# Designing a Helical Binder Against a Barstar-Like Domain

## The starting design and how it sits

The target is a barstar (barnase inhibitor) domain-containing protein from Eubacteriales. Barstar itself is known as the tight-binding inhibitor of the ribonuclease barnase. Every structure and every outcome in these notes is a computer prediction; none of it has been measured in an assay.

Target sequence: MKLLLLDMNEMESEEAVHNYLMEKLAFPDYYGKNLDALSDMLTDGAAGNVCVELVRCTALDAPVKKFEAKLETVLEDAAQTVEERDGKFYAVFAGFEPLEPSSMWG

The binder is a minibinder of 94 residues, built from helices joined by loops.

Starting binder sequence: SREERRRERLAGRSREVKRAVQINRIIRQLAAVASRNGVNLPTSVLYVAGIDVNDLPEVKESIREKIEERVSDPALRARMLAGLDASVAEIAAQ

A model of the two together, with the target as the first chain:
């Protein structure tokens, strides 16, 4: 199983998210960069055996927040569809909790 | 039995998902340390797709390469590499 980390705090736009996913999951150049196209790619197995972890944007008024909610639904539905087919695609979601640095990290 | 095989498959998946979450936490902590010290090293740069979550040496080496490439301050770089080594060792001990 491979990991893809998608931190929504690092994303400035919907297009940035789609470009990131296309690059990291090696989607073909004809990828439509919309949620229907993403759903098709994931349910057709284009991502392979990967776990996508989405870290939710902490700023509730961020421009990407509405897109984030739709993206979560697409990821959840795709993971459920693939699991029902005994395929391998997984999605995990992290909340708004800030990371506390340990003393080890300084 | 069919139920036993399903249970084993789900347990294996759960362990890999747990490993993935643990690696993500390391990456996010490293990005936070860099940010607090004025270094632009986001999680999207620290993470290299295509590495199996069970191959901890390769995961560690990939992250190490990014830290060495992007962090020029020797004291900060050494601190981040020490934290990476300790965190990966903690995962491996579980």
């Amino acid at each position: 199983m491979k990991l893809l980390l998608l931190d929504m705090n690092e994303m400035e736009s919907e297009e940035a998210v789609h470009n990131y996913l296309m690059e990291k999951l090696a989607f073909p150049d004809y990828y439509g960069k919309n949620l229907d196209a993403l759903s098709d790619m994931l349910t057709d197995g284009a991502a392979g055996n990967v776990c996508v972890e989405l870290v939710r944007c902490t700023a509730l008024d961020a421009p990407v927040k509405k897109f984030e909610a739709k993206l979560e639904t697409v990821l959840e539905d795709a993971a459920q569809t693939v699991e029902e087919r005994d395929g391998k695609f997984y999605a995990v979601f992290a909340g708004f909790e800030p990371l506390e640095p340990s003393s080890m990290w300084g | 039995s069919r139920e036993e095989r399903r249970r084993e498959r789900l347990a294996g998946r759960s362990r890999e998902v747990k490993r993935a979450v643990q690696i993500n936490r390391i990456i996010r902590q490293l990005a936070a340390v860099a940010s607090r010290n004025g270094v632009n090293l986001p999680t999207s740069v620290l993470y290299v797709a295509g590495i199996d979550v069970n191959d901890l040496p390769e995961v560690k080496e990939s992250i190490r390469e990014k830290i060495e490439e992007r962090v020029s301050d020797p004291a900060l770089r050494a601190r981040m590499l020490a934290g990476l080594d300790a965190s990966v060792a903690e995962i491996a001990a579980q």

Helix 1 of the binder supplies most of the interface. Near its start, R13 pairs with the target's E83 and lies against Y90, while the E16 side chain hydrogen-bonds to the backbone of M1. Further along, A20, I23, N24 and I27 run over the target's strand residues L3, L5, C51 and E53. R28 reaches L5, V55 and L99, and Q29, L30 and V33 meet W105. R36 lies against P101.

The loop after helix 1 covers another edge. T43 and S44 hydrogen-bond to E10, Y47 meets L3 and L4, and V53 forms a backbone-to-backbone hydrogen bond with M1. From helix 3, R79 reaches the backbone of W105.

Each round below changes one or two residues in the running best, which at the outset is this starting design.

## The middle of helix 1

Round 1 makes two mutations on the face of helix 1 that looks onto the target's strands: A20L/N24V. In the A20L/N24V variant, the binder's hold on the target is predicted to be far weaker, so the running best stays as it is. Before the change, A20 sits against L3 and C51, while N24 touches L3 and L5 and hydrogen-bonds to E53 through its side chain. The variant has no reliably predicted placement, so its new contacts cannot be read. Valine cannot replace asparagine's side-chain hydrogen bond, which may contribute, but the larger leucine arrives at the same time and the two effects cannot be separated.

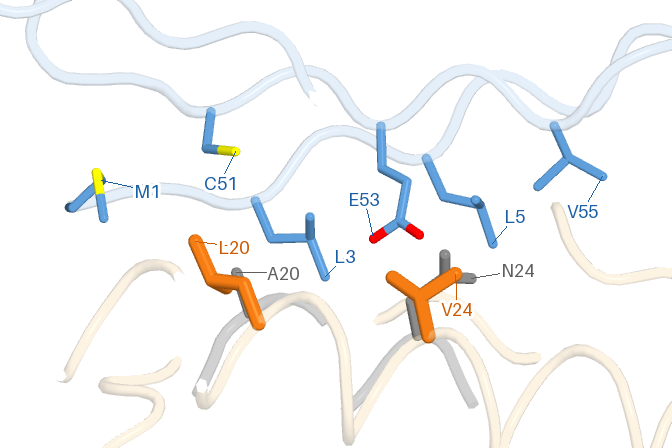
Close-up of A20L/N24V, with the old side chains gray, the new ones orange and the target's M1, L3, L5, C51, E53 and V55 blue. Each close-up shows one of several predicted models, with close polar atoms joined by dashes; the text goes by what most predictions agree on, which may be fewer bonds.

Round 2 tries I26W, also on helix 1, at the margin of the contact with W105. In silico, I26W should leave affinity for the target about the same, and the running best is kept. Isoleucine only grazes W105, and so does the much larger tryptophan. Elsewhere, R13 exchanges its salt bridge with E83 for a hydrogen bond to Y90, and N24 no longer rests against E53. The added aromatic bulk probably counts for little because it finds no substantial new surface on the target.

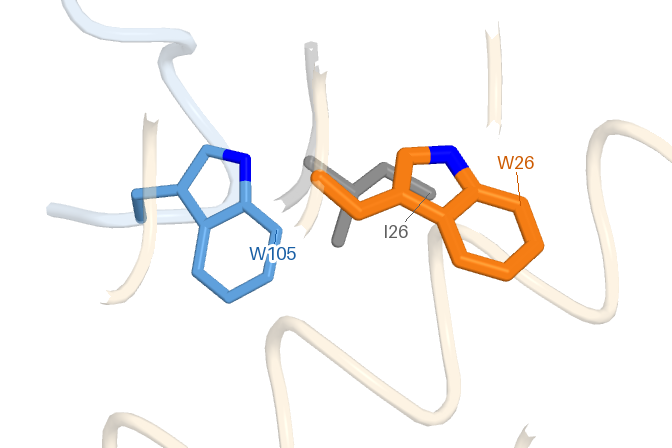
Close-up of I26W on the binder, with the target's W105.

Round 3 makes the mutation Q29I, where helix 1 faces W105. Given Q29I, the variant is expected to surpass the running best in binding the target, by a plain margin, and it becomes the new running best. Q29 touches W105 alone; I29 touches W105, L99 and P101. V17 also gains contact with C51, while N24 loses its contact with E53. A likely reason is that a hydrophobic side chain suits this largely nonpolar patch better than glutamine's polar amide does.

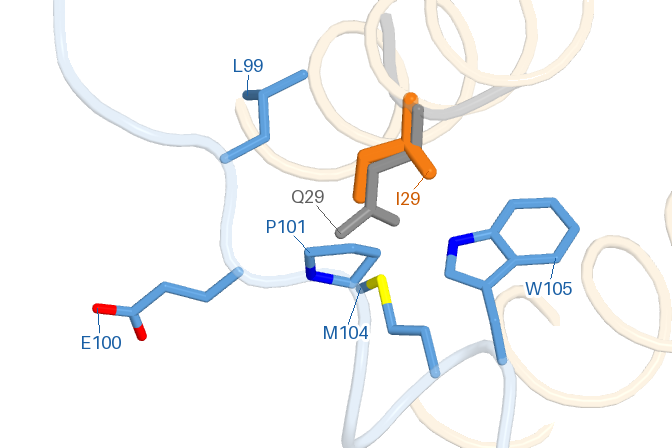
Close-up of Q29I on the binder, with the target's L99, E100, P101, M104 and W105.

## The first turns of helix 1

Round 4 introduces R13Y, near the start of the helix. Computed R13Y vs. the running best; the predicted outcome is flat for binding, and the running best does not change. R13 forms a salt bridge with E83 and lies against Y90. Y13 gives up both and rests against V92 instead, while V17 loses its contact with C51. The new aromatic contact may roughly compensate for the lost charge pair.

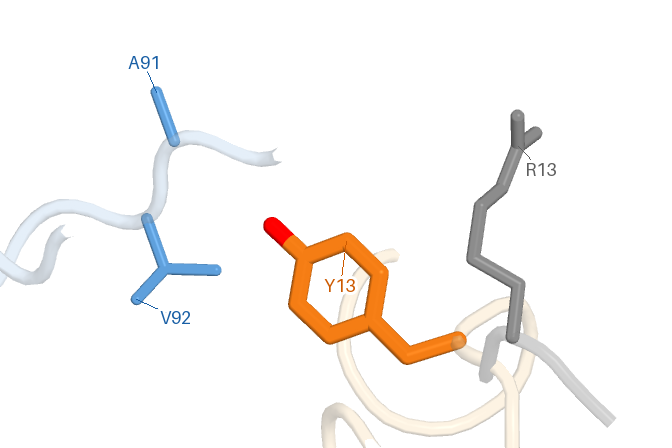
Close-up of R13Y, the old binder laid onto the new pose, with the target's A91 and V92.

## From helix 1 into the loop

Round 5 joins two distant positions, L30F/Y47R: one on helix 1 by W105, the other in the loop by the target's first strand. From what the model says, L30F/Y47R likely diminishes binding, and the running best is retained. F30 keeps the contact with W105 and adds M104. At position 47, tyrosine touches L3, L4 and K24, and its side chain hydrogen-bonds to the backbone of L3. Arginine keeps only K24, a residue of like charge, and P42 loses its contact with E10. Repulsion between R47 and K24 is a plausible cause, though the pairing with L30F leaves the blame unassigned.

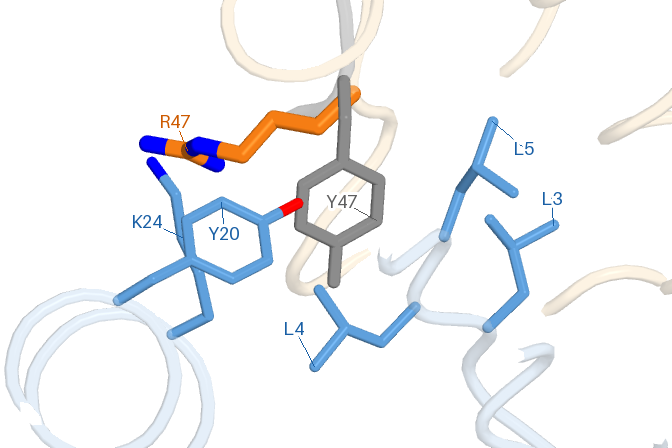
Close-up of Y47R on the binder, with the target's L3, L4, L5, Y20 and K24.

## Helices 1 and 3 around the strand and W105

Round 6 combines I23K on helix 1 with L84M on helix 3. In the I23K/L84M variant, the binder's hold on the target is predicted to be far weaker, and the running best stands. I23 rests against L3, while L84 makes only a glancing contact with W105. The model does not settle on a placement for the variant, so there are no new contacts to compare. Putting a charged lysine where isoleucine meets a leucine is a reasonable suspect, but L84M is not tested separately.

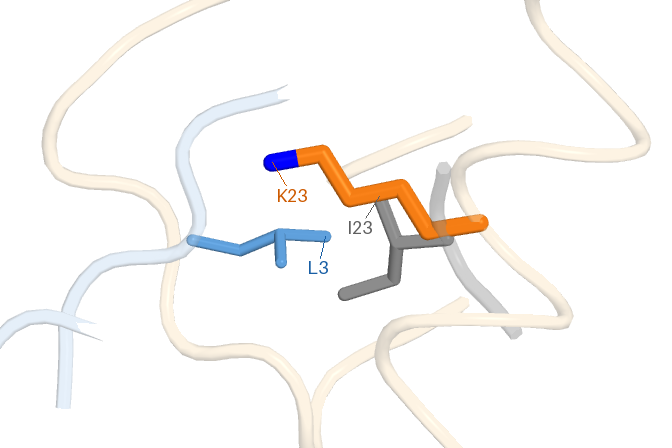
Close-up of I23K on the binder, with the target's L3.

Round 7 makes R25V, on helix 1 near the target's E100. In silico, R25V should lower affinity for the target by a large margin, and the running best is unchanged. R25 makes only slight contact with E100, and V25 makes no lasting contact at all. Valine does remove a positive charge close to an acidic residue, but so slight a contact does not explain so large a predicted loss.

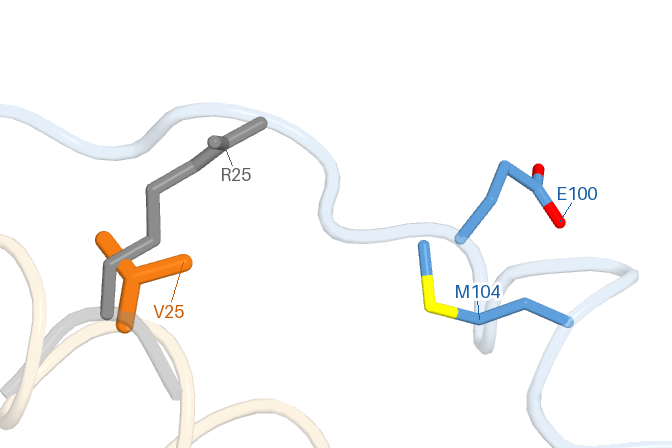
Close-up of R25V on the binder, with the target's E100 and M104.

Round 8 makes M80K, on helix 3 beside W105. Given M80K, the variant is expected to fall far short of the running best in binding the target, so the mutation is not kept. M80 only skims W105, and the variant's placement is too uncertain to show what K80 does. Lysine brings a charge to the edge of an aromatic contact, but the visible contacts are too few to account for the result.

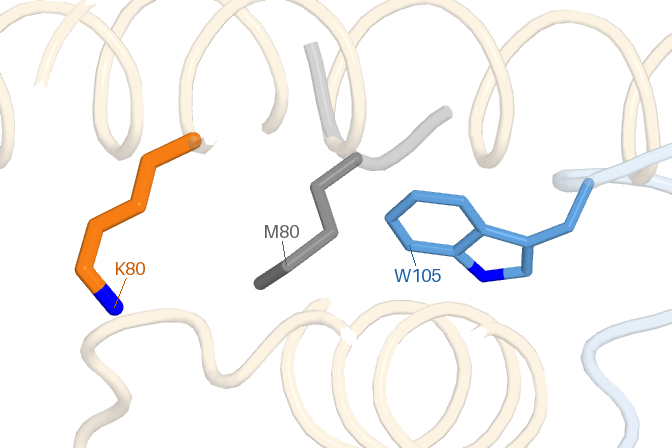
Close-up of M80K, the variant laid onto the earlier design's pose, with the target's W105.

## Position 28 on helix 1

Round 9 places an acid in the middle of the interface with R28D. Computed R28D vs. the running best; the predicted outcome is strongly negative for binding, and the running best remains. R28 stretches across L5, V55 and L99, using the long nonpolar part of its side chain as well as carrying a charge. No dependable placement emerges for D28. Aspartate is both shorter and oppositely charged, so it probably cannot take over arginine's role.

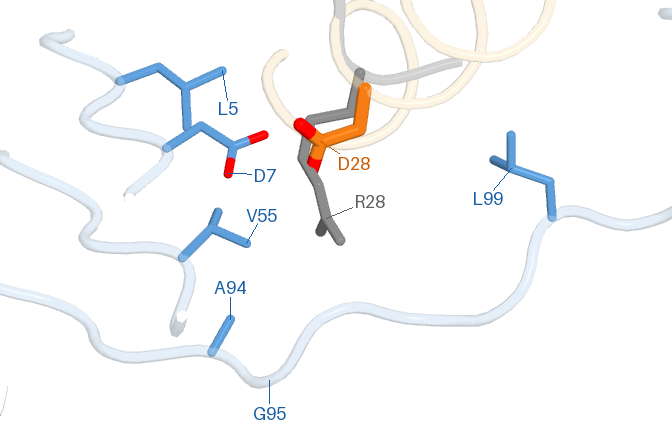
Close-up of R28D on the binder, with the target's L5, D7, V55, A94, G95 and L99.

Round 10 returns to the same residue with a hydrophobic choice, R28I. From what the model says, R28I likely diminishes binding, though less severely than R28D, and the running best keeps its arginine. I28 still touches L5 and picks up F96, but it loses V55 and L99. In the loop, P42 also lets go of E10. The likely reason is reach: isoleucine is nonpolar, but it is too short to span what arginine covers.

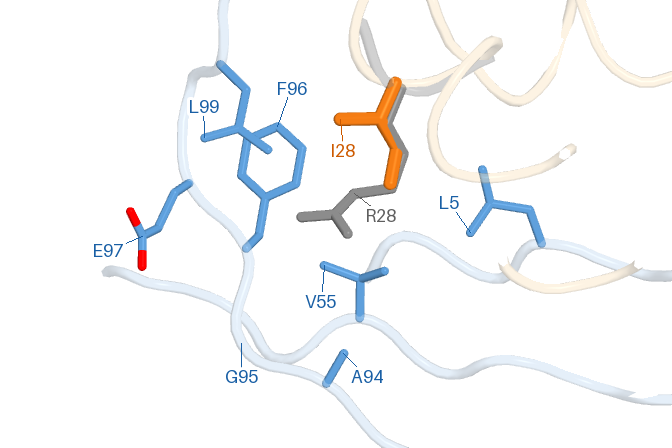
Close-up of R28I on the binder, with the target's L5, V55, A94, G95, F96, E97 and L99.

## Position 13 and the E10 loop

Round 11 makes R13K, exchanging one positive residue for another at the start of helix 1. In the R13K variant, the binder's hold on the target is predicted to be about the same, and the running best is kept. R13 has its salt bridge with E83 and its contact with Y90, whereas K13 has no lasting contact with the target. On helix 3, S87 gains a hydrogen bond to W105. As with R13Y, losing the E83 pair costs little in the prediction, which suggests that this pair adds little to the whole.

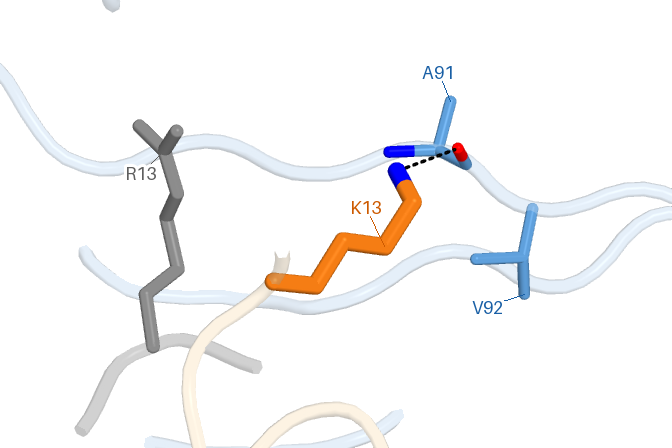
Close-up of R13K, the old binder laid onto the new pose, with the target's A91 and V92.

Round 12 moves to the loop with S44Y, beside E10 and Y20. In silico, S44Y should not noticeably alter affinity for the target, and the serine stays. S44 hydrogen-bonds to E10 through both its backbone and its side chain, and it touches Y20. Y44 loses both hydrogen bonds but lies against E10 and Y20, while R79 gains a hydrogen bond to the backbone of W105. Broader contact from the larger aromatic ring may offset the lost polar contacts.

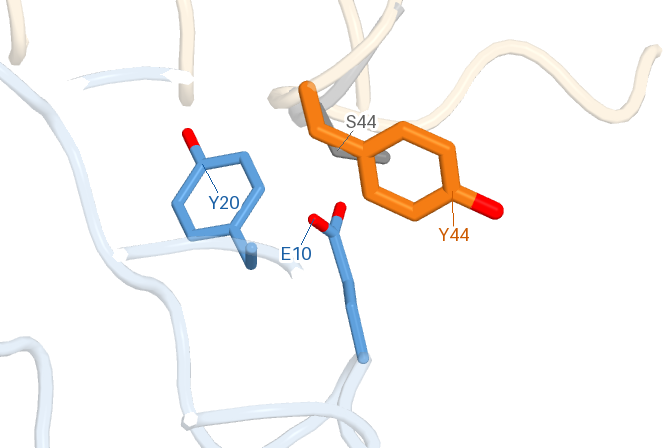
Close-up of S44Y on the binder, with the target's E10 and Y20.

## The far end of helix 3

Round 13 tests E90G, near the binder's C-terminal end. Given E90G, the variant is expected to roughly equal the running best in binding the target, so nothing is carried forward. Neither the glutamate nor the glycine holds any lasting contact with the target. The flat result fits a position that lies outside the working interface.

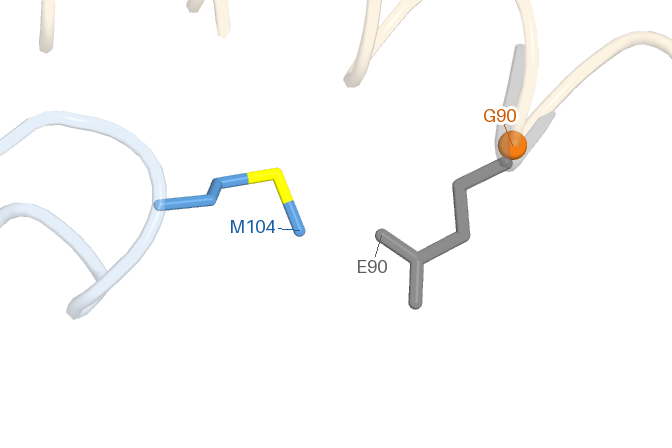
Close-up of E90G on the binder, with the target's M104.

## The end of helix 1 and the loop beyond

Round 14 pairs A32V, near the end of helix 1, with Y47S in the loop. Computed A32V/Y47S vs. the running best; the predicted outcome is strongly positive for binding, and the double variant becomes the new running best. A32 just brushes L99, while V32 settles against P101. Y47 gives up its hydrogen bond to the backbone of L3 and most of its contact; S47 only grazes L4, Y20 and K24. Its neighbors move in, V48 against L3 and A49 against K24, while R13 loses its salt bridge with E83. Valine's extra nonpolar bulk suits P101, but no variant shows how the gain divides between the two mutations.

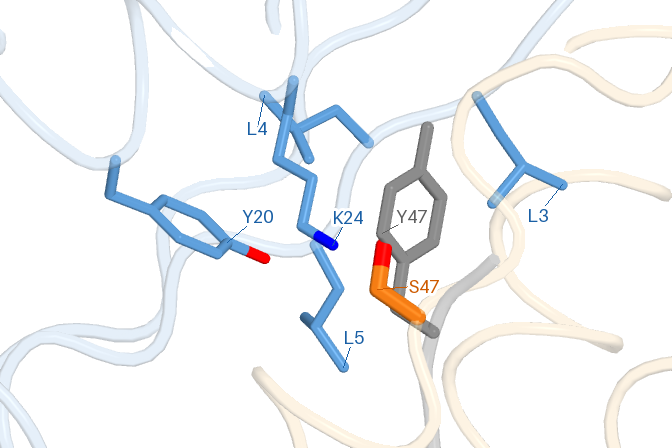
Close-up of Y47S on the binder, with the target's L3, L4, L5, Y20 and K24.

Round 15 makes R36P, in the closing turns of helix 1. From what the model says, R36P likely diminishes binding, and the running best retains R36. In that design R36 forms a salt bridge with E100. P36 has no lasting contact with the target, and nearby V33 loses its contact with P101. The missing charge pair is a likely contributor, since proline has no charge to offer E100.

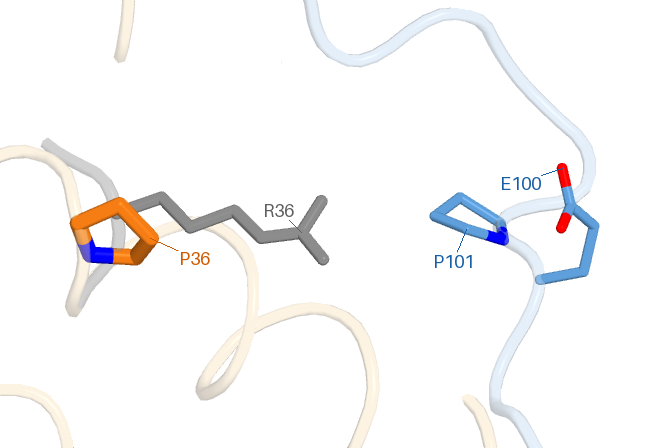
Close-up of R36P on the binder, with the target's E100 and P101.

## Helix 3 and helix 1 revisited

Round 16 makes E90M, a hydrophobic choice at the far end of helix 3. In the E90M variant, the binder's hold on the target is predicted to be about the same, and the running best does not change. M90 finds no lasting contact, just as E90 has none. R13 loses its hydrogen bond to the target's Y90, with no clear penalty. A hydrophobic side chain probably brings little where it has no target surface to cover.

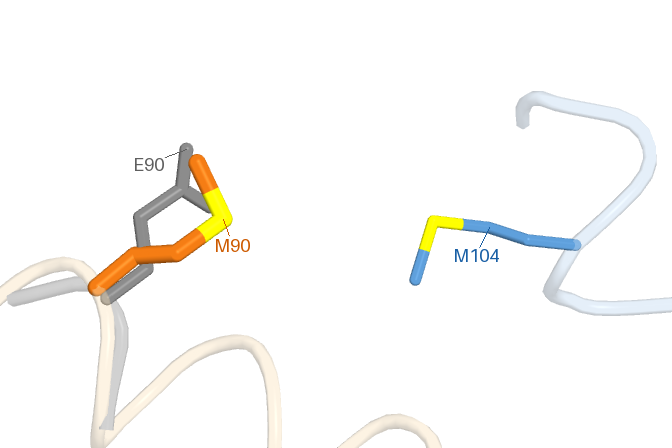
Close-up of E90M on the binder, with the target's M104.

Round 17 changes two positions on helix 1, E16I/I29S. In silico, E16I/I29S should lower affinity for the target by a large margin, so both mutations are set aside. E16 loses its side-chain hydrogen bond to the backbone of M1; I16 touches M1 and Y90 instead. S29 keeps W105 but drops L99 and P101, which I29 had covered. R13 also loses its hydrogen bond to Y90, and V17 its contact with M1. Small, polar serine probably serves the nonpolar patch poorly, but the share due to E16I is unknown.

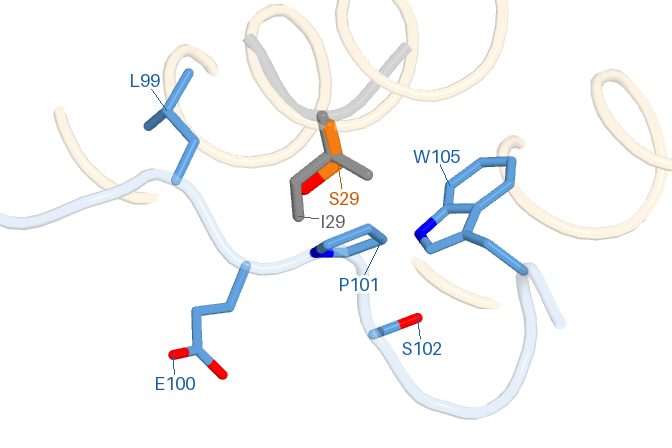
Close-up of I29S on the binder, with the target's L99, E100, P101, S102 and W105.

## The whole interface

The overall best is the running best from round 14. It carries Q29I, A32V and Y47S, and it is predicted to bind far better than the starting design.

Final binder sequence: SREERRRERLAGRSREVKRAVQINRIIRILAVVASRNGVNLPTSVLSVAGIDVNDLPEVKESIREKIEERVSDPALRARMLAGLDASVAEIAAQ

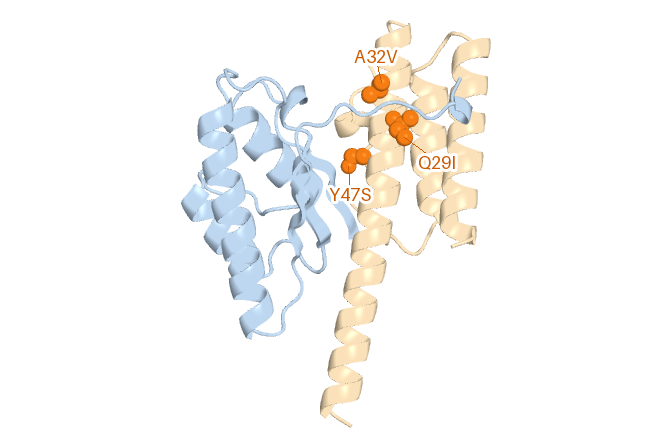
The whole final complex, target pale blue and binder pale orange, with the side chains that differ from the start shown as orange spheres.

## What this target wants from a binder

The predictions favor a helix that lays nonpolar side chains along the target's strands and onto the patch formed by L99, P101 and W105. Position 29 gives the clearest lesson: isoleucine is preferred to glutamine there, and serine appears only in a much weaker double variant. Valine at 32 belongs to the strongly improved pair and meets P101, though its own share is unproven. At 23, isoleucine suits L3, and lysine is best avoided, with the caution that it was tried only alongside L84M.

Charge helps where it has both reach and a partner. Position 28 favors arginine, which is long enough to cover L5, V55 and L99; isoleucine is predicted to be worse, and aspartate much worse. At 36, arginine can pair with E100. Proline is a poor substitute, though it also tends to disrupt helices, so that round does not test charge alone. R25 and M80 are worth keeping too, even though their slight contacts do not explain why.

Polar contacts deserve selective care. N24 bonds to E53 and E16 to the backbone of M1, and both were replaced only in double variants that fared far worse, so keeping them is prudent rather than proven. In the loop, serine at 47 accompanies a large gain and arginine a loss, which makes a positive charge beside K24 a doubtful choice.

Other positions are forgiving. Arginine, lysine and tyrosine at 13 are predicted to perform about equally, as are serine and tyrosine at 44, isoleucine and tryptophan at 26, and glutamate, glycine and methionine at 90. The predictions therefore favor spending design effort on the central helix face and its W105 end, and matching each side chain to the surface it can actually reach.